Scientist: The target is an NYN domain-containing protein from Chloroflexota.

Target sequence: MPDRVVVFIDSQNTYRGARDCFAPAVGRRHTDGQVDPVSVGSLICSRPPPGGARVLSEVRIYTGRPNSTKQPKAYAAHMRQCAVWERAGAVVIPRALRYPPAWPAEPPREKGIDVQLAIDYVAWAVDGRYDVGVIFSTDTDLRPALEFVAARFHGAPRAESAAWTSHGANRALRASNPAPTWCHYLDAADYGSVHDPTDYNVR

Starting binder: MKVKFFLKPPDNELKNLTEEKKEILKEFLEILVRQGIKEMTGGGDEATEEQEEELQEFFEDVAEDLIEDHGLDEDDGIKFEVEID

In silico complex, binder last:
């Protein structure tokens, strides 16, 4: 029986990471860094890990949601993007952005998205919902979740991560205790194959 | 201090977690709370009363958003209570 893979994507981190690794230095568009989450999950699942065959079971994408009153244009674009993701088969996990008292002088921030991802990752492992759980993020606040699954379950399920990589620049979320976890490195060609050029700001 | 967690409403399988599995998940939740304390205190293990209240509000906020966003009853999920010295 093939291993069931669930991929947990930290949307803002992967968007920013792709821009840092692959976007041009000048003339960046907001679409630079956009990906199709299901295509990302398929690519990760298709990479030959040590061991047996794998099947992509689920792609979960964790994203901040702009307030529809405070940022109506951003909200509308976000909702169009989420609809495309859901139609393609991704499970979208949104959390409302937190607006500081000094809004709009200070920008809104994601709050609790990484905590929600971390809890889901561990809860799914405890409940046996994946044979391989892959966190796509470089946020070190997620390391405790990766490390917990890697250490607590003795490889069943497996804890893995994914990260973008460019020439000479590699940052990966890894649990090193008890042993290093596997990281799926996705390069420029990989990014090109999963890039979503859609301009969601256009109605 | 006590921090309450409300997990996303599960399918039927999550509602039927054994007590052993619930204890494993609670163990992780304790790690998260302690990590939050360290972040708020710059590496310390003790928070002021104000910092504890802020941390409690953060985790309750996560739970409330799940309830509001999905139309959940408090009884639809699994509740945990974590106590930190």
């Amino acid at each position: 029986m093939p291993d069931r893979v669930v991929v947990f994507i930290d949307s803002q981190n992967t968007y920013r990471g792709a821009r840092d690794c692959f976007a041009p230095a000048v003339g960046r568009r907001h679409t630079d860094g956009q990906v199709d989450p299901v295509s990302v999950g398929s690519l990760i699942c298709s990479r030959p890990p040590p061991g047996g065959a794998r099947v992509l079971s689920e792609v979960r994408i964790y994203t901040g949601r702009p307030n529809s009153t405070k940022q109506p244009k951003a909200y509308a674009a976000h909702m169009r993007q989420c609809a495309v993701w859901e139609r393609a088969g991704a499970v979208v996990i949104p959390r409302a952005l937190r607006y500081p008292p000094a809004w709009p002088a200070e920008p809104p921030r994601e709050k609790g998205i990484d905590v929600q991802l971390a809890i889901d990752y561990v809860a799914w492992a405890v409940d046996g919902r994946y044979d391989v759980g892959v966190i796509f993020s470089t946020d070190t606040d997620l390391r405790p979740a990766l490390e917990f699954v890697a250490a607590r379950f003795h490889g069943a399920p497996r804890a893995e991560s994914a990260a973008w990589t460019s020439h000479g620049a590699n940052r990966a979320l890894r649990a090193s205790n008890p042993a290093p976890t596997w990281c799926h490195y996705l390069d420029a060609a990989d990014y090109g194959s999963v890039h979503d050029p859609t301009d969601y700001n256009v109605r | 201090m006590k921090v309450k967690f409300f997990l996303k409403p599960p399918d039927n399988e999550l509602k039927n977690l054994t007590e052993e599995k619930k204890e494993i998940l609670k163990e992780f939740l304790e790690i998260l709370v302690r990590q939050g304390i360290k972040e708020m205190t710059g590496g310390g293990d003790e928070a002021t009363e104000e910092q504890e209240e802020e941390l409690q509000e953060f985790f309750e906020d996560v739970a409330e958003d799940l309830i509001e966003d999905h139309g959940l009853d408090e009884d639809d999920g699994i509740k945990f209570e974590v106590e930190i010295d």

Colleague: All the structures and effects here are computed predictions, untested by experiment.

Scientist: Do the binder edits D11K and E13T together weaken or strengthen its grip?

Colleague: Neither, the predicted grip is essentially unchanged. Both loop edits remove a negative charge near the target's D127. However, K11 loses the aspartate's salt bridge to target R129, while T13 rests against that arginine. Gains and losses may cancel. The starting binder remains the current lead.

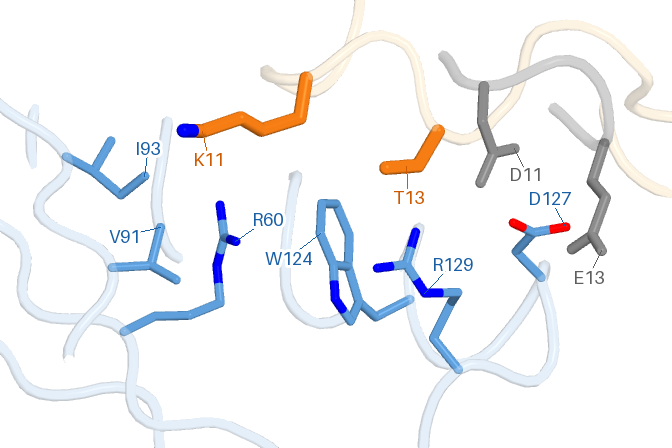
D11K and E13T near target D127 and R129, with the old binder overlaid on the new pose, old side chains gray, new ones orange and target residues blue. Dashes in these pictures mark polar contacts in a single prediction; the text follows the consensus of the predictions, so the two can differ.

Scientist: How does F28W affect the thermodynamic favourability of binding?

Colleague: It is predicted to drop sharply. F28, in the binder's first helix, nestles among target A118, V122, P144, A145 and F148. The mutant cannot be placed reliably, so I can only infer that tryptophan is too bulky for this hydrophobic pocket.

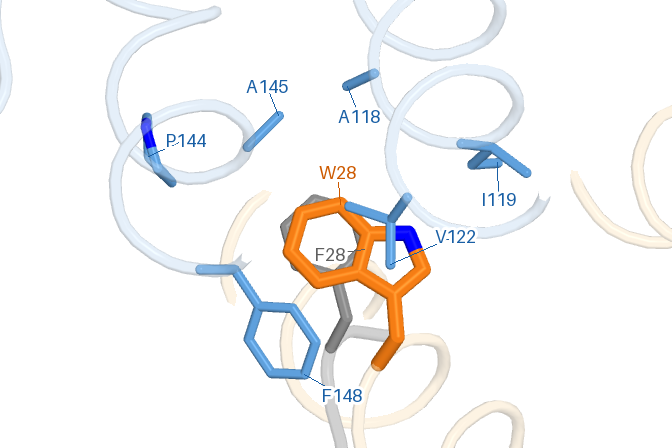
F28W with target A118, I119, V122, P144, A145 and F148.

Scientist: Does L66Y favour binding or disfavour it?

Colleague: It strongly favours it in the model. Both side chains lie against target Q116 from the binder's second helix, but tyrosine's broad ring and hydroxyl may suit that polar neighbour better. Elsewhere, binder K21 gains a salt bridge to target D127, and the backbone of binder V62 hydrogen-bonds to target R95, which loses its contact with binder D65. This mutant becomes the current lead.

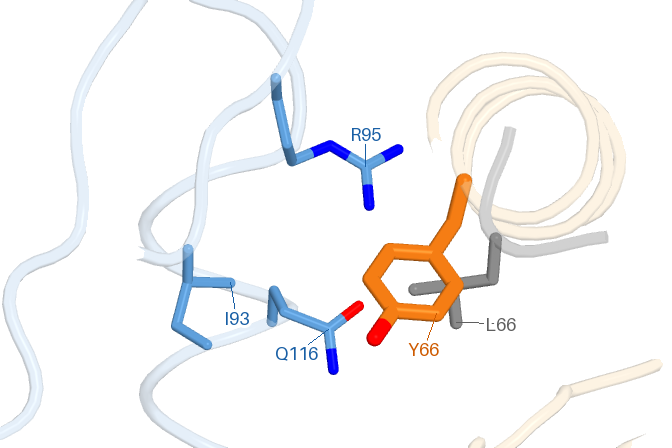
L66Y with target I93, R95 and Q116.

Scientist: How do E13Y and D69N alter the interaction?

Colleague: The predicted interaction is diminished. In the binder's loop, Y13 spreads over target A123, W124, D127 and R129 but gives up the salt bridge to R129. In the second helix, N69 shifts a hydrogen bond from the target backbone at A96 to P94. Losing acids near target arginines may hurt, though neither edit can be blamed alone.

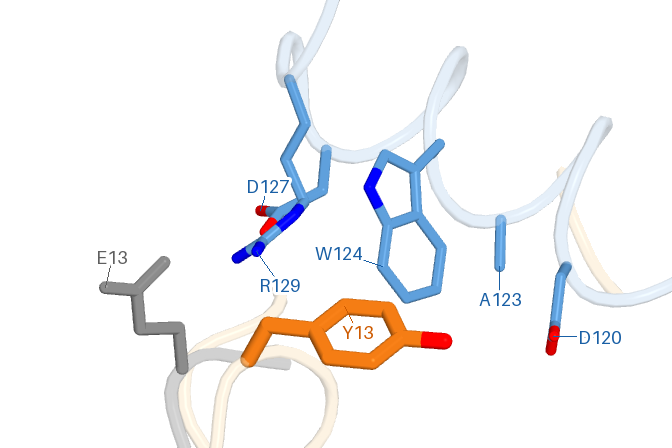
E13Y with target A123, W124, D127 and R129.

Scientist: What's P10Q likely to do to binding?

Colleague: Likely diminish it, according to the prediction. The binder's loop proline sits against target W124 and R129, whereas glutamine only grazes target R60. The compact ring probably offers both a surface for the tryptophan and a stiffer loop.

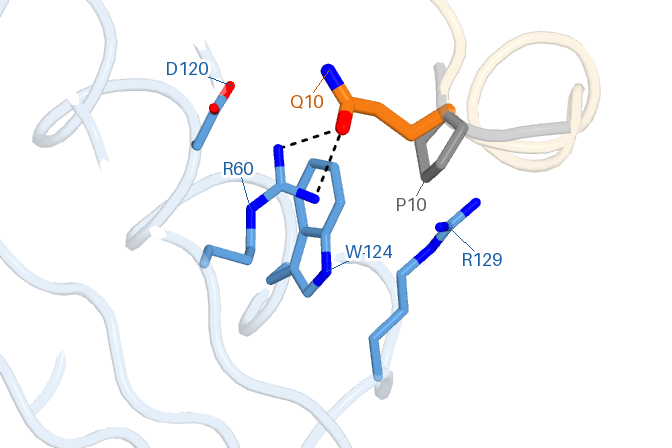
P10Q with target R60, W124 and R129.

Scientist: Would you classify binding with L25R and F28W as increased, decreased or unchanged?

Colleague: Greatly decreased, as computed. In the current lead, first-helix L25 covers target V122 and A123, beside the pocket holding binder F28. No dependable arrangement emerges for the mutant. A charge on that nonpolar patch could be costly, but F28W alone already gives a large loss, so arginine's share is unknown.

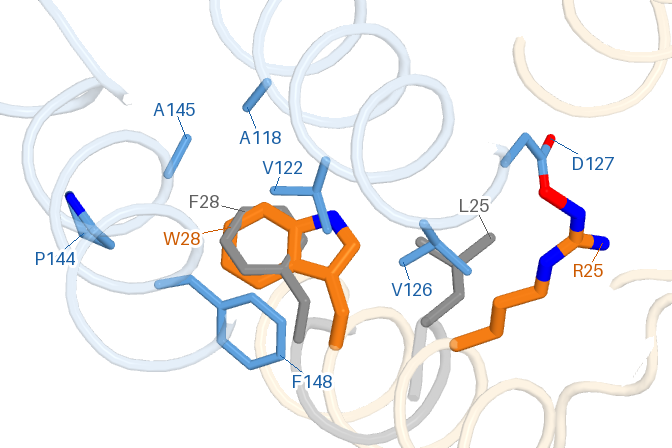
L25R and F28W with target V122, V126, D127 and F148.

Scientist: Does D61R loosen or tighten the binder's grip?

Colleague: Neither, the modelled grip stays about the same. Second-helix D61 forms a salt bridge with target K111, while arginine instead sits near the positive target R98. That sounds unfavourable, so the pairing presumably matters little. The edit is not kept.

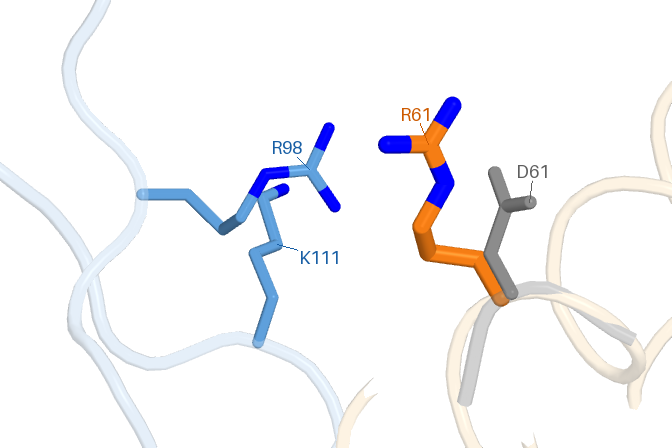
D61R with target R98 and K111.

Scientist: What happens to the favourability of binding with L14E and F28M?

Colleague: It goes down steeply in the prediction. Binder L14, in the loop, touches target D127, which could repel a glutamate. Flexible methionine may also fill the pocket by target F148 less well than a flat ring. The mutant's placement is too uncertain to confirm either idea.

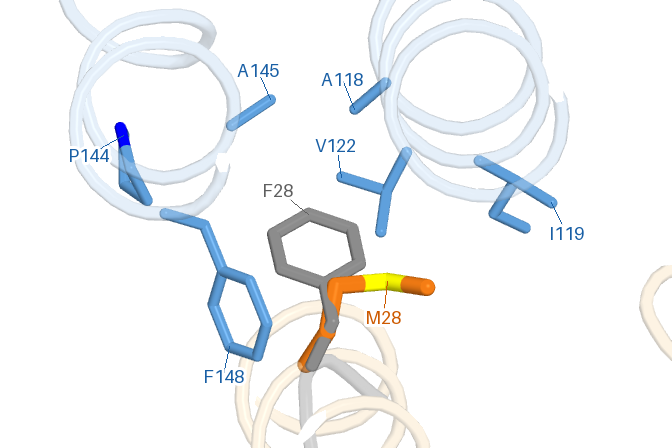
F28M with target A118, I119, V122, P144, A145 and F148.

Scientist: Is binding favoured or disfavoured by D65P?

Colleague: Disfavoured, the model suggests. In the current lead, D65 makes a salt bridge to target R98, whereas proline merely brushes target R95. Lacking a backbone amide hydrogen, proline may also distort the second helix, which would fit binder D69 losing its hydrogen bond to target A96.

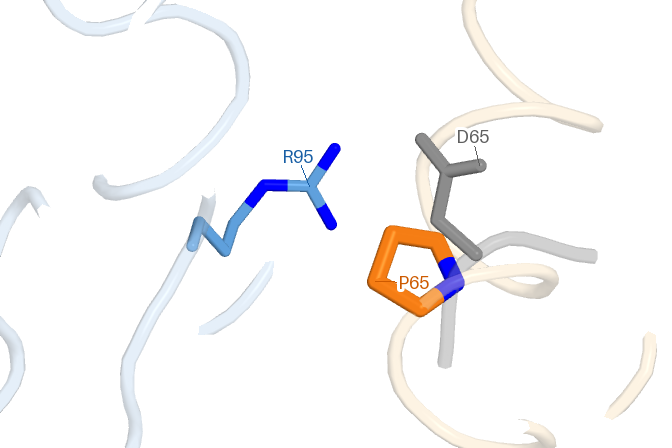
D65P beside target R95, with the old binder overlaid on the new pose.

Scientist: Tell me how P10A and K21Q alter the interaction.

Colleague: They leave the predicted interaction about where it is. Binder A10 keeps contact with target W124, though not R129. First-helix Q21 loses the salt bridge to target D127 but still leans on target V126 and hydrogen-bonds to its backbone, perhaps compensating. Unlike glutamine at position 10, alanine preserves the tryptophan contact, which may be what counts. Neither edit is kept.

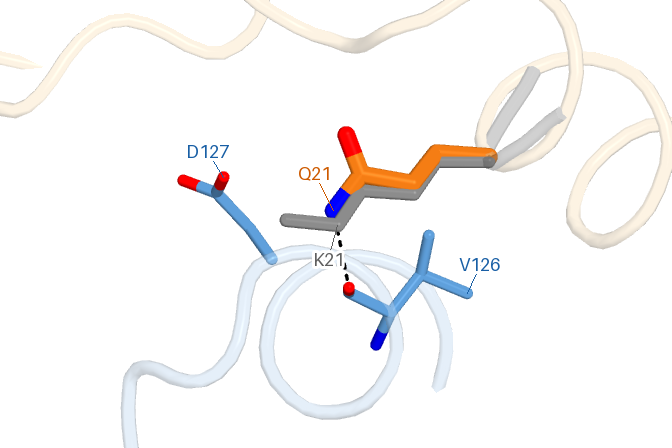
K21Q with target V126 and D127.

Scientist: What are L7M and F58S likely to do?

Colleague: They are expected to diminish binding. In the binder's first strand, M7 touches target I119 just as leucine does. Second-helix F58 lies against target K111 and V115, while little serine makes no lasting contact. That lost packing is the likelier cause, though the edits are not tried separately.

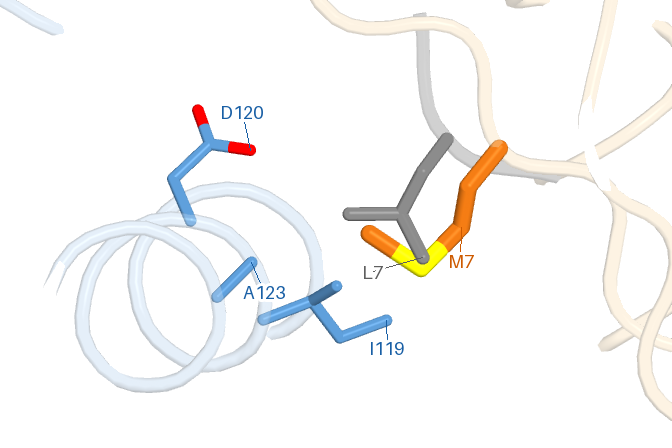
L7M with target I119, D120 and A123.

Scientist: With L25I and H70M, is binding increased, decreased or unchanged?

Colleague: Increased, by prediction. At binder position 25, contact shifts from target V122 and A123 to A123 and V126. Second-helix M70 keeps histidine's contact with target P94 and also reaches I93 on that strand, while binder D69 gains a salt bridge to target R95. A better hydrophobic fit at either site could explain it. Both edits join L66Y in the current lead.

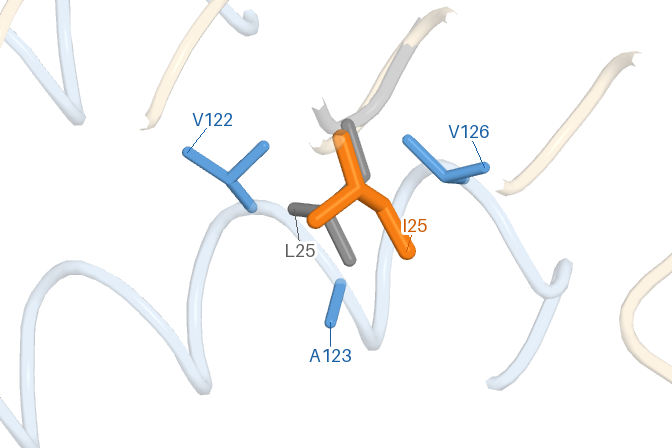
L25I with target V122, A123 and V126.

Scientist: Could you tell me whether D65Y weakens or strengthens the grip?

Colleague: It greatly weakens the predicted grip. Binder D65 now only skims target R95 and R98, and tyrosine settles against R95, so the local contacts don't explain the loss. Binder V62 does leave target G112 and V115 for R95, suggesting that the ring shifts the second helix.

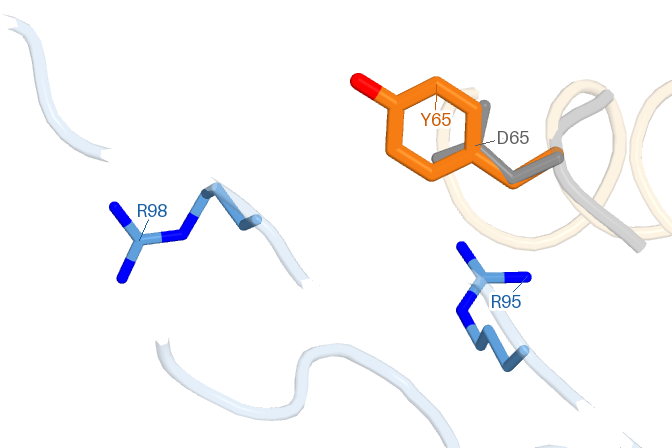
D65Y with target R95 and R98.

Scientist: How do D11G and Y66E affect the favourability of binding?

Colleague: It is computed to fall a long way. Glycine removes the binder loop's salt bridge to target R129. Binder E66 hydrogen-bonds to target Q116 but lacks tyrosine's packing against Q116 and R95. Given the gain from L66Y alone, the missing ring is the main suspect, although D11G may contribute.

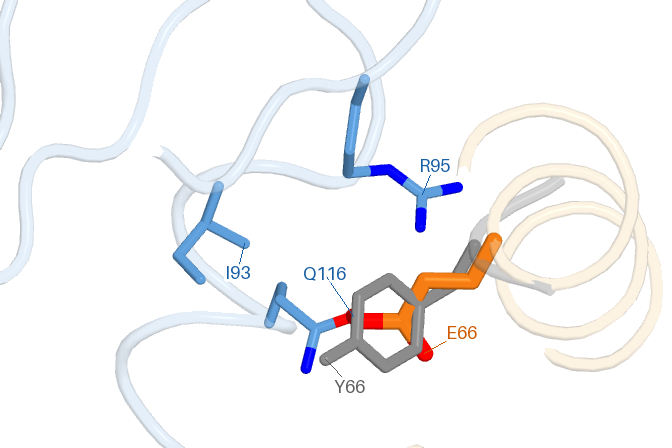
Y66E with target I93, R95 and Q116.

Scientist: Do L29P and D69L favour binding or disfavour it?

Colleague: They heavily disfavour it in the model. Binder L29 rests on target I119, while binder D69 pairs with target R95 and hydrogen-bonds to the backbone of target A96. Proline could disrupt the first helix, and a leucine side chain can make neither polar bond. With no trustworthy structure for the mutant, both explanations remain inferences.

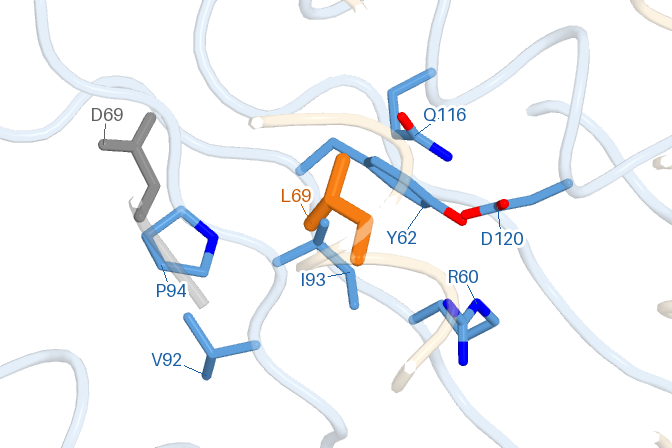
D69L near target V92, I93, P94 and Q116, with the mutant overlaid on the earlier design's pose.

Scientist: Which design comes out best overall?

Colleague: The one carrying L25I, L66Y and H70M, predicted to bind far better than the start.

Its sequence is: MKVKFFLKPPDNELKNLTEEKKEIIKEFLEILVRQGIKEMTGGGDEATEEQEEELQEFFEDVAEDYIEDMGLDEDDGIKFEVEID

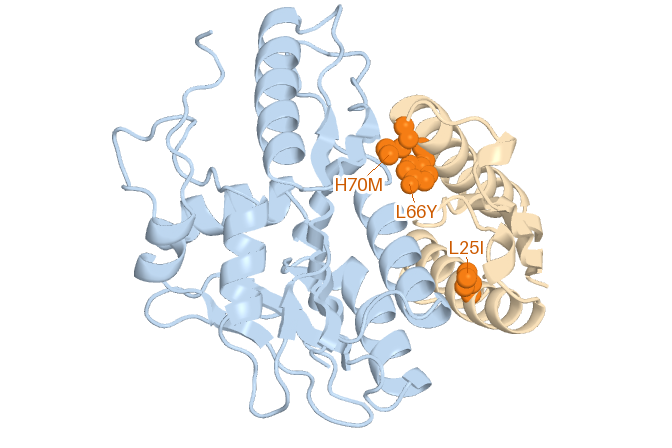
The final complex, with the target pale blue, the binder pale orange and the side chains changed by L25I, L66Y and H70M as orange spheres.

Scientist: So what does this target want from a binder?

Colleague: The predictions favour a hydrophobic face on the binder's first helix, with phenylalanine at 28 in the pocket by target V122 and F148, and aliphatic residues at 25 and 29 against target A123, V126 and I119. On the second helix, they favour tyrosine at 66 against target R95 and Q116, the clearest single gain. Methionine at 70, over target I93 and P94, is favoured jointly with isoleucine at 25.

Around that core, the models appear to prefer a compact residue at binder position 10 against target W124, an aromatic at 58 by target K111, and aspartate at 69 by target R95 and A96, though the last two rest on paired edits. Charge seems less critical at binder positions 21 and 61. The predictions argue against tryptophan at 28, glutamine at 10, and proline or tyrosine at 65, and less directly against methionine at 28, proline at 29 and glutamate at 66.